Designing a minibinder against a DUF5666 domain-containing protein

The target was a DUF5666 domain-containing protein from Alphaproteobacteria.

Target sequence: MENTMNNVQFTRRAAIGAASAALLASTTAFAHHGWAWTEDETYQLTGAIEDIYLGNPHARLKIKAADGVWDVDLAPPARTLRAGFDESAAKVGDAVTATGNRSRDHGQRVMKAVTIEVNGKRYDVYPDRVRPS

Starting binder sequence: QNLLAMLEGMSPYEQIMAMREMAREQEENDRENMRQLRPMFRKALRSGDKRRAARILRMMMDAMAFMARMAAQ

Folding the sequences together gives this model.
Amino acid sequence: MENTMNNVQFTRRAAIGAASAALLASTTAFAHHGWAWTEDETYQLTGAIEDIYLGNPHARLKIKAADGVWDVDLAPPARTLRAGFDESAAKVGDAVTATGNRSRDHGQRVMKAVTIEVNGKRYDVYPDRVRPS
Amino acid sequence: QNLLAMLEGMSPYEQIMAMREMAREQEENDRENMRQLRPMFRKALRSGDKRRAARILRMMMDAMAFMARMAAQ
Repeated sequence: MENTMNNVQFTRRAAIGAASAALLASTTAFAHHGWAWTEDETYQLTGAIEDIYLGNPHARLKIKAADGVWDVDLAPPARTLRAGFDESAAKVGDAVTATGNRSRDHGQRVMKAVTIEVNGKRYDVYPDRVRPS
Repeated sequence: QNLLAMLEGMSPYEQIMAMREMAREQEENDRENMRQLRPMFRKALRSGDKRRAARILRMMMDAMAFMARMAAQ
């Protein structure tokens, strides 16, 4: 195998491409990965559902609110389903309230939901994080 | 997107180790997700709720495919 100038240039380009792909894949995994990217203050978002995704690695809603469209992360399928939030819980267009924690980067409309309220029902996606009222 | 901000200021070695730790946590979460789905599937079958059982089976199959893809990386 030739491993002189061509190998060095190919390895550098492959390393840059691999690093970029790993960062993109890690960004997706990080959005699934917990709460470190969110601020601690409780945030409540009200709007209309624009999209519902209930698959892996985690469920997600797109919610059209007054300030724009938000990406609202729920939990992996088992936890989301255990909370009762399945295909029958909501439809695109439904009025919804998500309570949880928004991104520390307020330039992004992204939050992680602790509770979803829609169609007169409350779904505690992370019951251990529901604050007493 | 915001992962770049988290990794900023890390050496290449530190970035690799952080990504490996995130991958380990993701793998554990995927195993837990599957472990929880199986009894939910059996419960739906016992109750005769065929539509719920079919939805859970689809979630299990999708999760297995996702985990198999991640294991091949």

Every structure and outcome here reflects a computer model's view of the interface, not a laboratory measurement.

Trial 1 put tyrosine in place of binder Leu3, tryptophan in place of Met6, tyrosine in place of Asn33 and valine in place of Phe66. The starting binder had no reliable placement, so its contacts were unknown. Following these mutations, it was predicted to bind more weakly. The variant could not be placed either, and the starting design remained the baseline, the best so far.

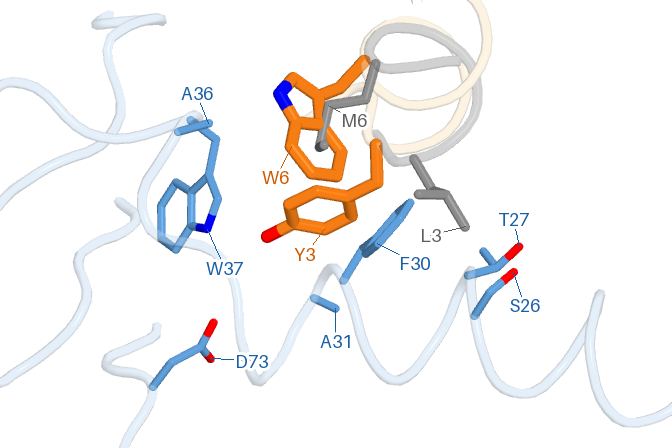
Tyrosine and tryptophan in place of Leu3 and Met6 near target Phe30, Ala36 and Trp37, with old side chains gray, new ones orange and target residues blue. Only one of the repeated predictions is pictured each time, with dashes for its possible hydrogen bonds; some don't hold up in repeat predictions, and the text doesn't count them.

Trial 2 put leucine in place of Met59, in the third helix of the still unplaced binder. For this variant, predicted affinity improved, and it became the baseline. Leu59 packed against target Pro77, and its backbone hydrogen-bonded to target Asn56. Leucine is less flexible than methionine and may have fitted the proline ring better.

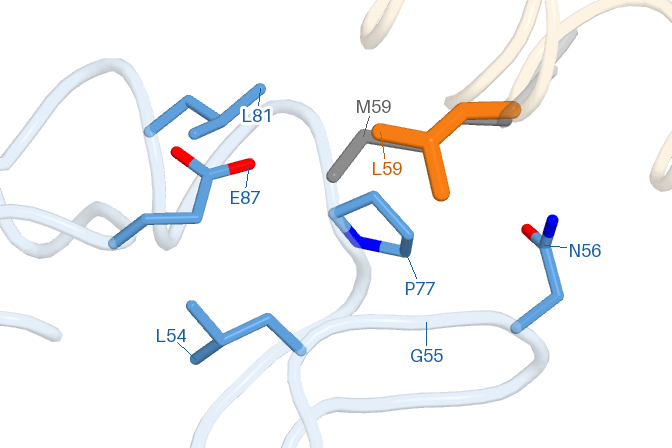
Leucine in place of Met59, near target Asn56, Pro77 and Leu81.

Trial 3 changed the second helix, with glutamate in place of Gln15 and asparagine in place of both Gln26 and Leu37. Gln15 had no lasting contact, Gln26 grazed target His33, and Leu37 lay against target Ala78. Interaction was predicted to be strongly disfavoured, and the baseline stood. The binding mode became uncertain, perhaps because asparagine could not replace leucine's nonpolar contact.

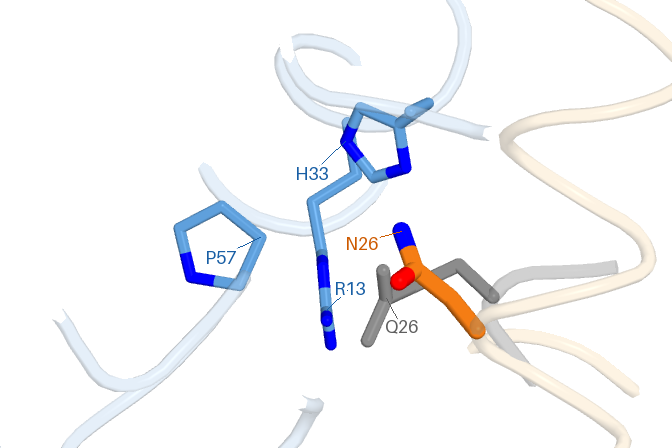
Asparagine in place of Gln26, near target His33 and Pro57.

Trial 4 put alanine in place of Leu4 and tyrosine in place of Phe66, neither of which had consistently touched the target. After these mutations, predicted affinity was higher, and both were kept. The binder shifted, but neither new residue made steady contact, so the gain had no direct explanation.

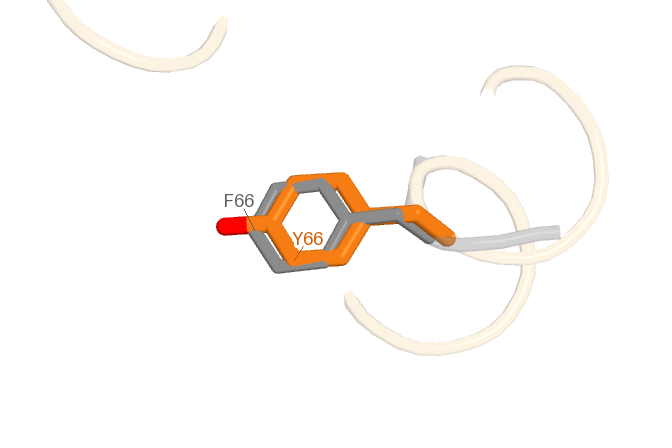
Tyrosine in place of Phe66, with the old binder overlaid on the new pose and no target residue nearby.

Trial 5 put proline in place of Glu14, which had no lasting contact. The prediction made this a wash, and the baseline stayed. The binder moved, and Pro14 also stayed clear of the target. Helices often tolerate proline near their start.

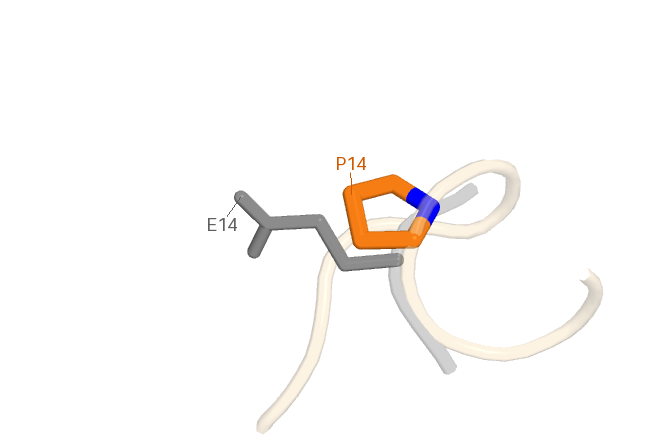
Proline in place of Glu14, with the old binder overlaid on the new pose and no target residue nearby.

Trial 6 put phenylalanine in place of Met6, arginine in place of Met40 and tyrosine in place of Arg52. Met6 had packed against target Ala36, Met40 against target Ala78 and Leu81, and Arg52 had formed a salt bridge with target Asp86. Following these mutations, the binder was predicted to bind far more weakly, and they were dropped. No dependable placement remained. Putting charge on a nonpolar patch and removing the salt bridge could each have contributed.

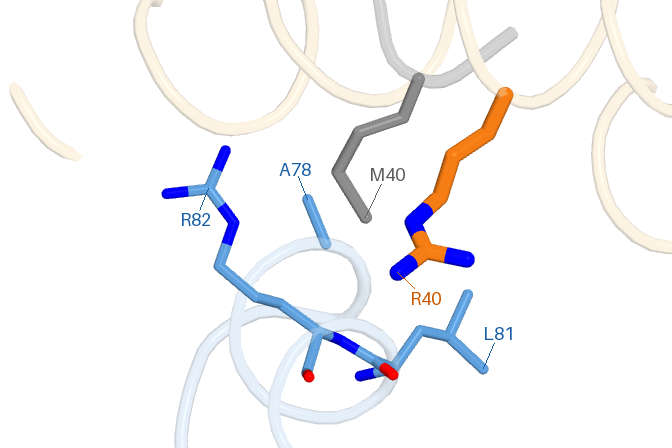
Arginine in place of Met40, near target Ala78, Leu81 and Arg82.

Trial 7 put proline in place of Glu25 and aspartate in place of Asn33. Glu25 had brushed target Phe30, while Asn33 lay against target Pro76 and hydrogen-bonded to target Asn56 and the Ala78 backbone. For this variant, predicted affinity declined sharply, and the baseline held. The complex became ill-defined. Proline may have disrupted the second helix, and aspartate lacks asparagine's hydrogen-bond donor.

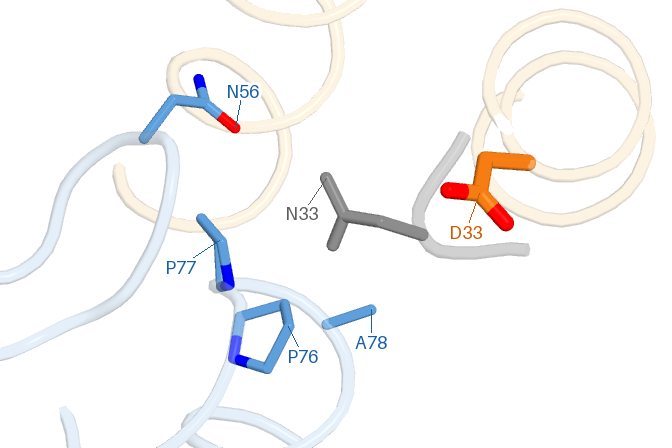
Aspartate in place of Asn33, overlaid on the earlier pose near target Asn56, Pro76 and Ala78.

Trial 8 put alanine in place of Glu21, which had no steady partner, and isoleucine in place of the hydrogen-bonding Asn33. Interaction was predicted to be heavily disfavoured, and neither was kept. The binder could not be placed with confidence. Isoleucine's side chain cannot form hydrogen bonds, making it the likelier cause, although it was not tested alone.

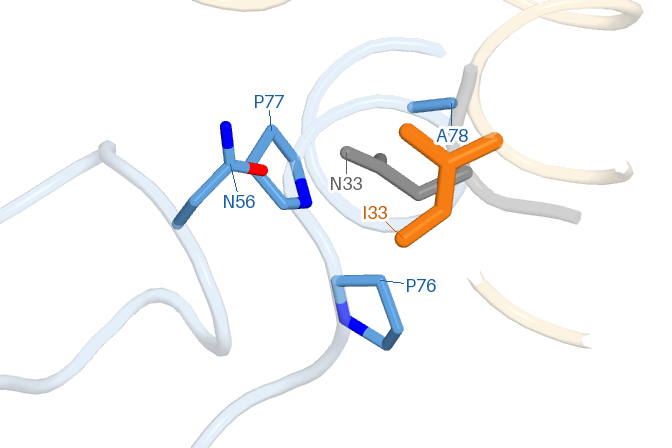
Isoleucine in place of Asn33, near target Asn56, Pro76 and Ala78.

Trial 9 put tyrosine in place of Asn29, which rested on target His33, and isoleucine in place of Leu59, the partner of target Asn56 and Pro77. After these mutations, predicted affinity was lower, and the baseline stayed. The placement was again uncertain. Tyrosine's bulk, or isoleucine's branching close to the backbone, may have spoiled the fit.

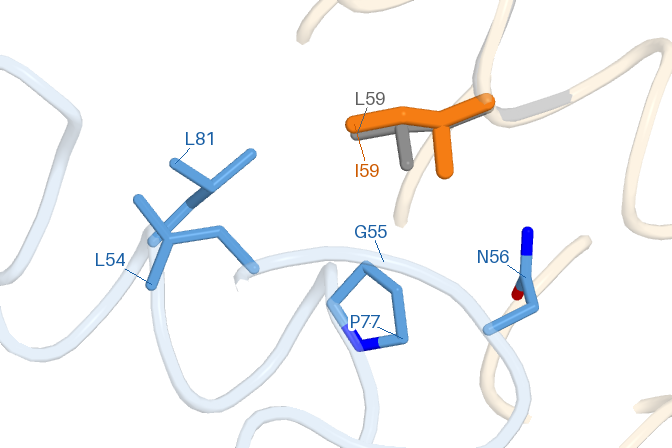
Isoleucine in place of Leu59, overlaid on the earlier pose near target Asn56, Pro77 and Leu81.

Trial 10 put proline in place of Asn2 and glutamate in place of Gln36. Asn2 had touched target Trp37 and hydrogen-bonded to target Ser103; Gln36 had touched target Ala78 and hydrogen-bonded to target Arg82. The pair was a predicted improvement and was carried forward. The binder shifted, Pro2 had no steady contact, and Glu36 formed a salt bridge with target Arg82. That charge pairing plausibly helped, though it was not isolated.

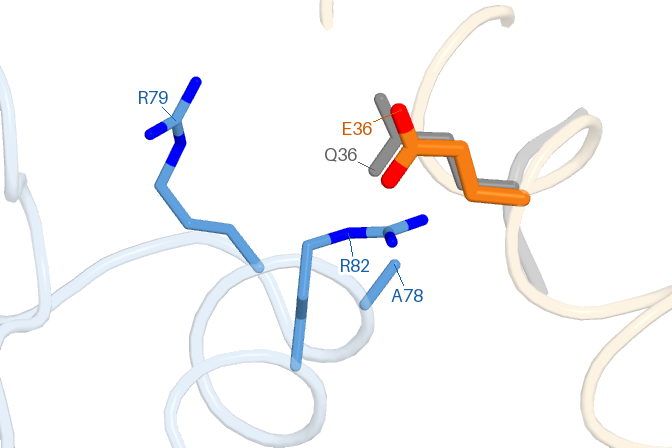
Glutamate in place of Gln36, near target Ala78, Arg79 and Arg82.

Trial 11 put lysine in place of both Glu21 and Met40, and asparagine in place of Leu59. Glu21 had no regular partner, Met40 lay against target Ala78, Leu81 and Arg82, and Leu59 still met target Asn56 and Pro77. Following these mutations, the binder was predicted to bind much more weakly, and they were discarded. It had no reliable placement. Nonpolar packing was probably lost, and Lys40 may have been repelled by target Arg82.

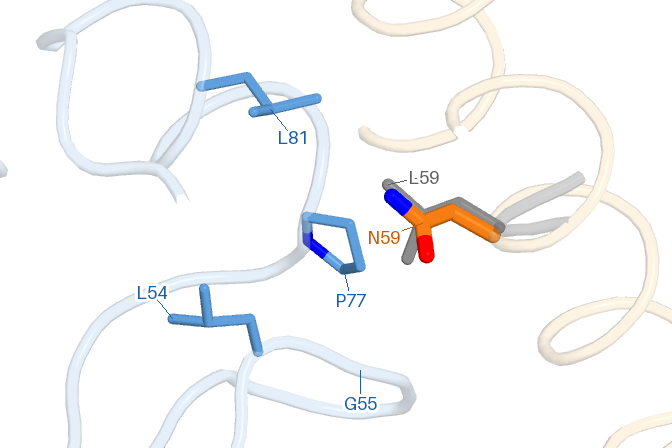
Asparagine in place of Leu59, overlaid on the earlier pose near target Pro77 and Leu81.

Trial 12 put methionine in place of Ala18 and glutamine in place of Glu25, which had only grazed target Phe30 and His33, respectively. For this variant, predicted affinity held about steady, and the baseline was retained. Neither new residue made lasting contact. The binder shifted, bringing Pro2, Met6 and Met19 against target Trp37, Ala36 and Leu23, without evident benefit.

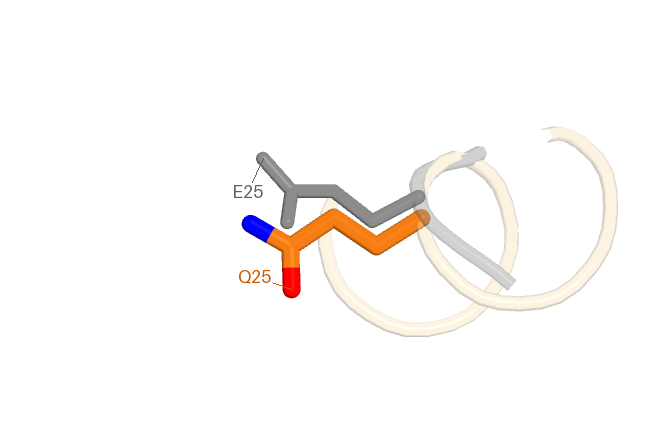
Glutamine in place of Glu25, with the old binder overlaid on the new pose and no target residue nearby.

Trial 13 put arginine in place of Glu14, which lacked a steady partner, and tyrosine in place of Met22, which packed against target Phe30. Interaction was predicted to be essentially unaffected, so the baseline stood. In the shifted complex, Arg14 brushed target Ser26 and Tyr22 made no lasting contact. New packing of Pro2 against target Trp37, and a salt bridge from Glu32 to target Arg79, may have offset that loss.

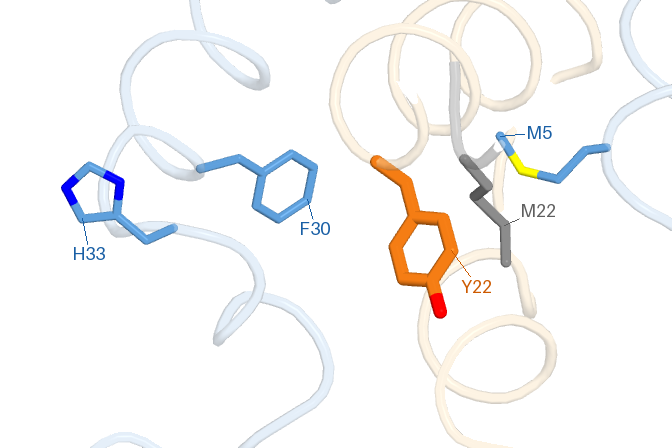
Tyrosine in place of Met22, near target Phe30 and His33.

Trial 14 put valine in place of Ala18, which skimmed target Phe30, and glutamine in place of Arg58, which had no steady contact. After these mutations, predicted affinity was higher, and both were adopted. The binder moved, Val18 and Glu21 packed against target Ala36, and Met22 exchanged target Phe30 for Trp37. Gln58 stayed clear. The added packing may have outweighed losses that included the salt bridge from Arg52 to target Asp86.

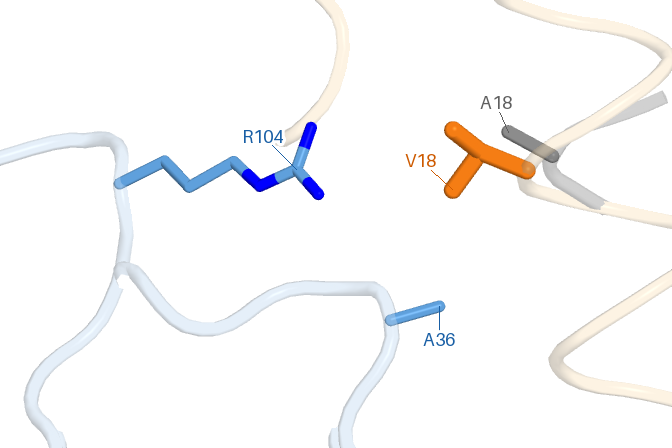
Valine in place of Ala18, with the old binder overlaid on the new pose near target Ala36 and Arg104.

Trial 15 put serine in place of Gln1, arginine in place of Gln26, threonine in place of Asn29 and glycine in place of Asp62. On the target, Gln1 had touched Gln108, Gln26 had touched Phe30 and His33, Asn29 had touched Pro76, and Asp62 had grazed Asn56. The set was a predicted improvement and became the baseline. Arg26 and Gly62 kept the old partners, Thr29 moved to target His33, and Ser1 brushed target Asp105. The repositioned binder gained packing on target Leu23, Thr27 and Phe30 but lost it on His32, Trp37 and Arg104, leaving the cause unclear.

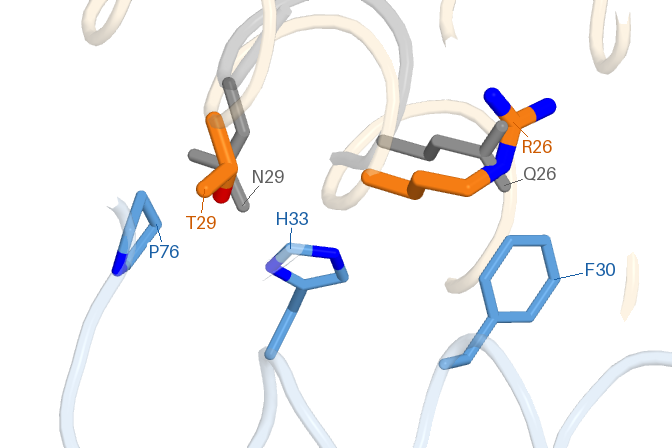
Arginine and threonine in place of Gln26 and Asn29, with the old binder overlaid on the new pose near target Phe30, His33 and Pro76.

Trial 16 put serine in place of Ala5 and arginine in place of both Met19 and Met64. Only Met19 had made steady contact, with target Ala22 and Leu23. Following these mutations, the binder was predicted to bind more strongly, and they were kept. It shifted, and Ser5 hydrogen-bonded to target Asp105 and Gln108, while neither arginine engaged the target. The Ser1 backbone also bonded to target Gln108, and Met6 returned to target Trp37. Better anchoring of the first helix may have outweighed packing lost elsewhere.

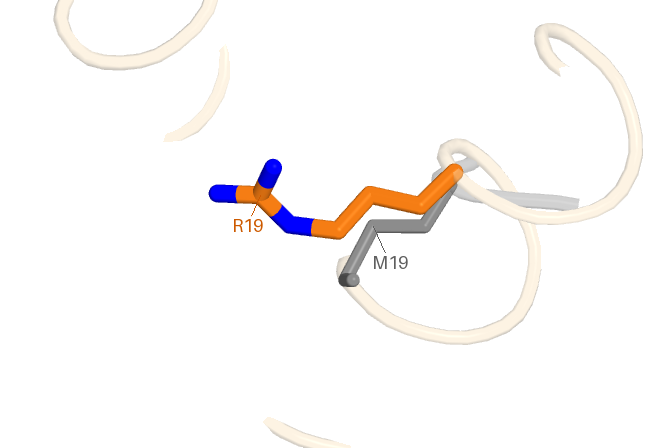
Arginine in place of Met19, with the old binder overlaid on the new pose and no target residue nearby.

Trial 17 put lysine in place of Met10, tryptophan in place of Met22 and serine in place of Leu59. Met10 had no steady partner, Met22 grazed target Ala31, and Leu59 met target Asn56 and Pro77. For this variant, predicted affinity declined steeply, and the baseline stayed. Lys10 remained free, Trp22 packed against target Trp37, and Ser59 kept leucine's partners, though with less nonpolar surface. The binder's shift may have mattered too: Glu8 approached the like-charged target Asp105, and Arg55 lost its hydrogen bond to the target Leu54 backbone.

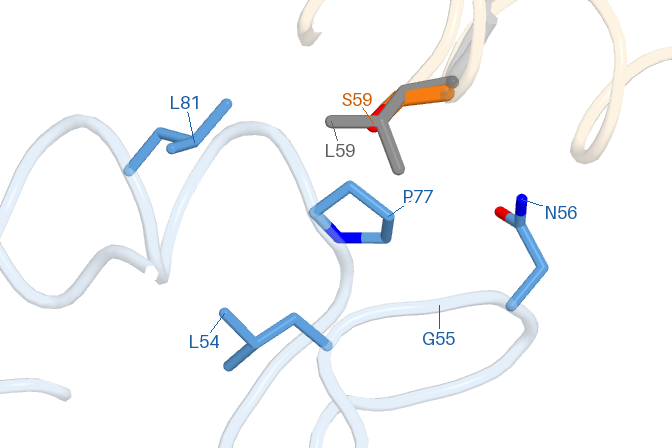
Serine in place of Leu59, near target Leu54, Asn56 and Pro77.

Trial 18 put methionine in place of Glu14, phenylalanine in place of Glu25 and proline in place of Asn33. Glu14 had packed against target Leu23, Glu25 had hydrogen-bonded to the backbone of target His32 and His33, and Asn33 to that of target Ala78. Interaction was predicted to be strongly disfavoured, and the baseline held. No trustworthy placement remained. Phenylalanine and proline could not reproduce those bonds, and proline may also have bent the helix.

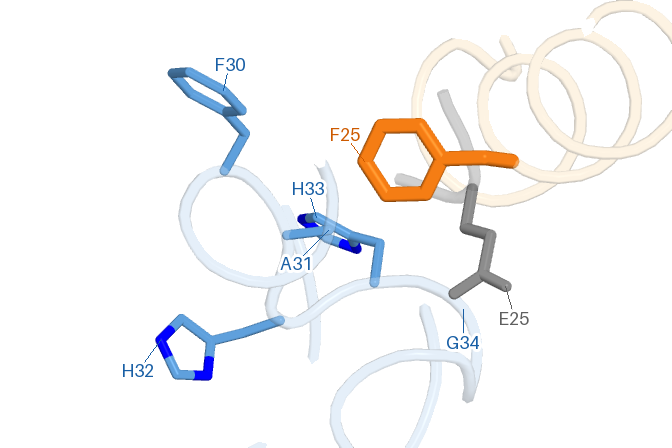
Phenylalanine in place of Glu25, near target Ala31, His32 and His33.

The best design came from trial 16. It was predicted to bind far better than the starting design, with a confidently modelled interface.

Final binder sequence: SPLASMLEGMSPYEQIMVRREMAREREETDRENMRELRPMFRKALRSGDKRRAARILQLMMGARAYMARMAAQ

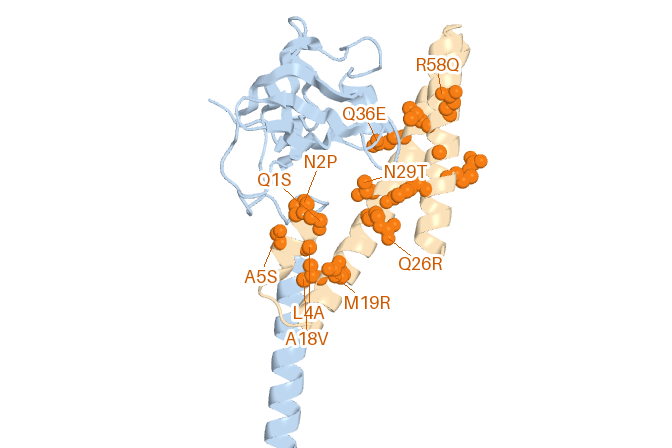
The final complex, with the target pale blue, the binder pale orange and side chains that differ from the start as orange spheres.

The predictions favoured nonpolar packing around target Pro77 and Ala78, supplied by binder Leu37, Met40 and Leu59. Only leucine at position 59 was supported by a mutation made alone. Around this patch, they favoured Asn33 bonding to the target Ala78 backbone and complementary charges: Glu36 opposite target Arg82, and Arg52 and Arg55 opposite target Asp86 and Glu87.

Elsewhere, the favoured design used Glu25 to bond to the backbone of target His32 and His33, and small polar serines at positions 1 and 5 to engage target Gln108 and Asp105. Pro2 and Met6 covered target Trp37, Glu14, Met17 and Val18 lay along target Leu23, Leu24 and Thr27, and Tyr66 rested on target Pro57.

The predictions argued against replacing Asn33, placing positive charge at position 40, making positions 37 or 59 polar, and putting proline in the middle of the second helix. Each of these came with other mutations, so the individual costs remained uncertain.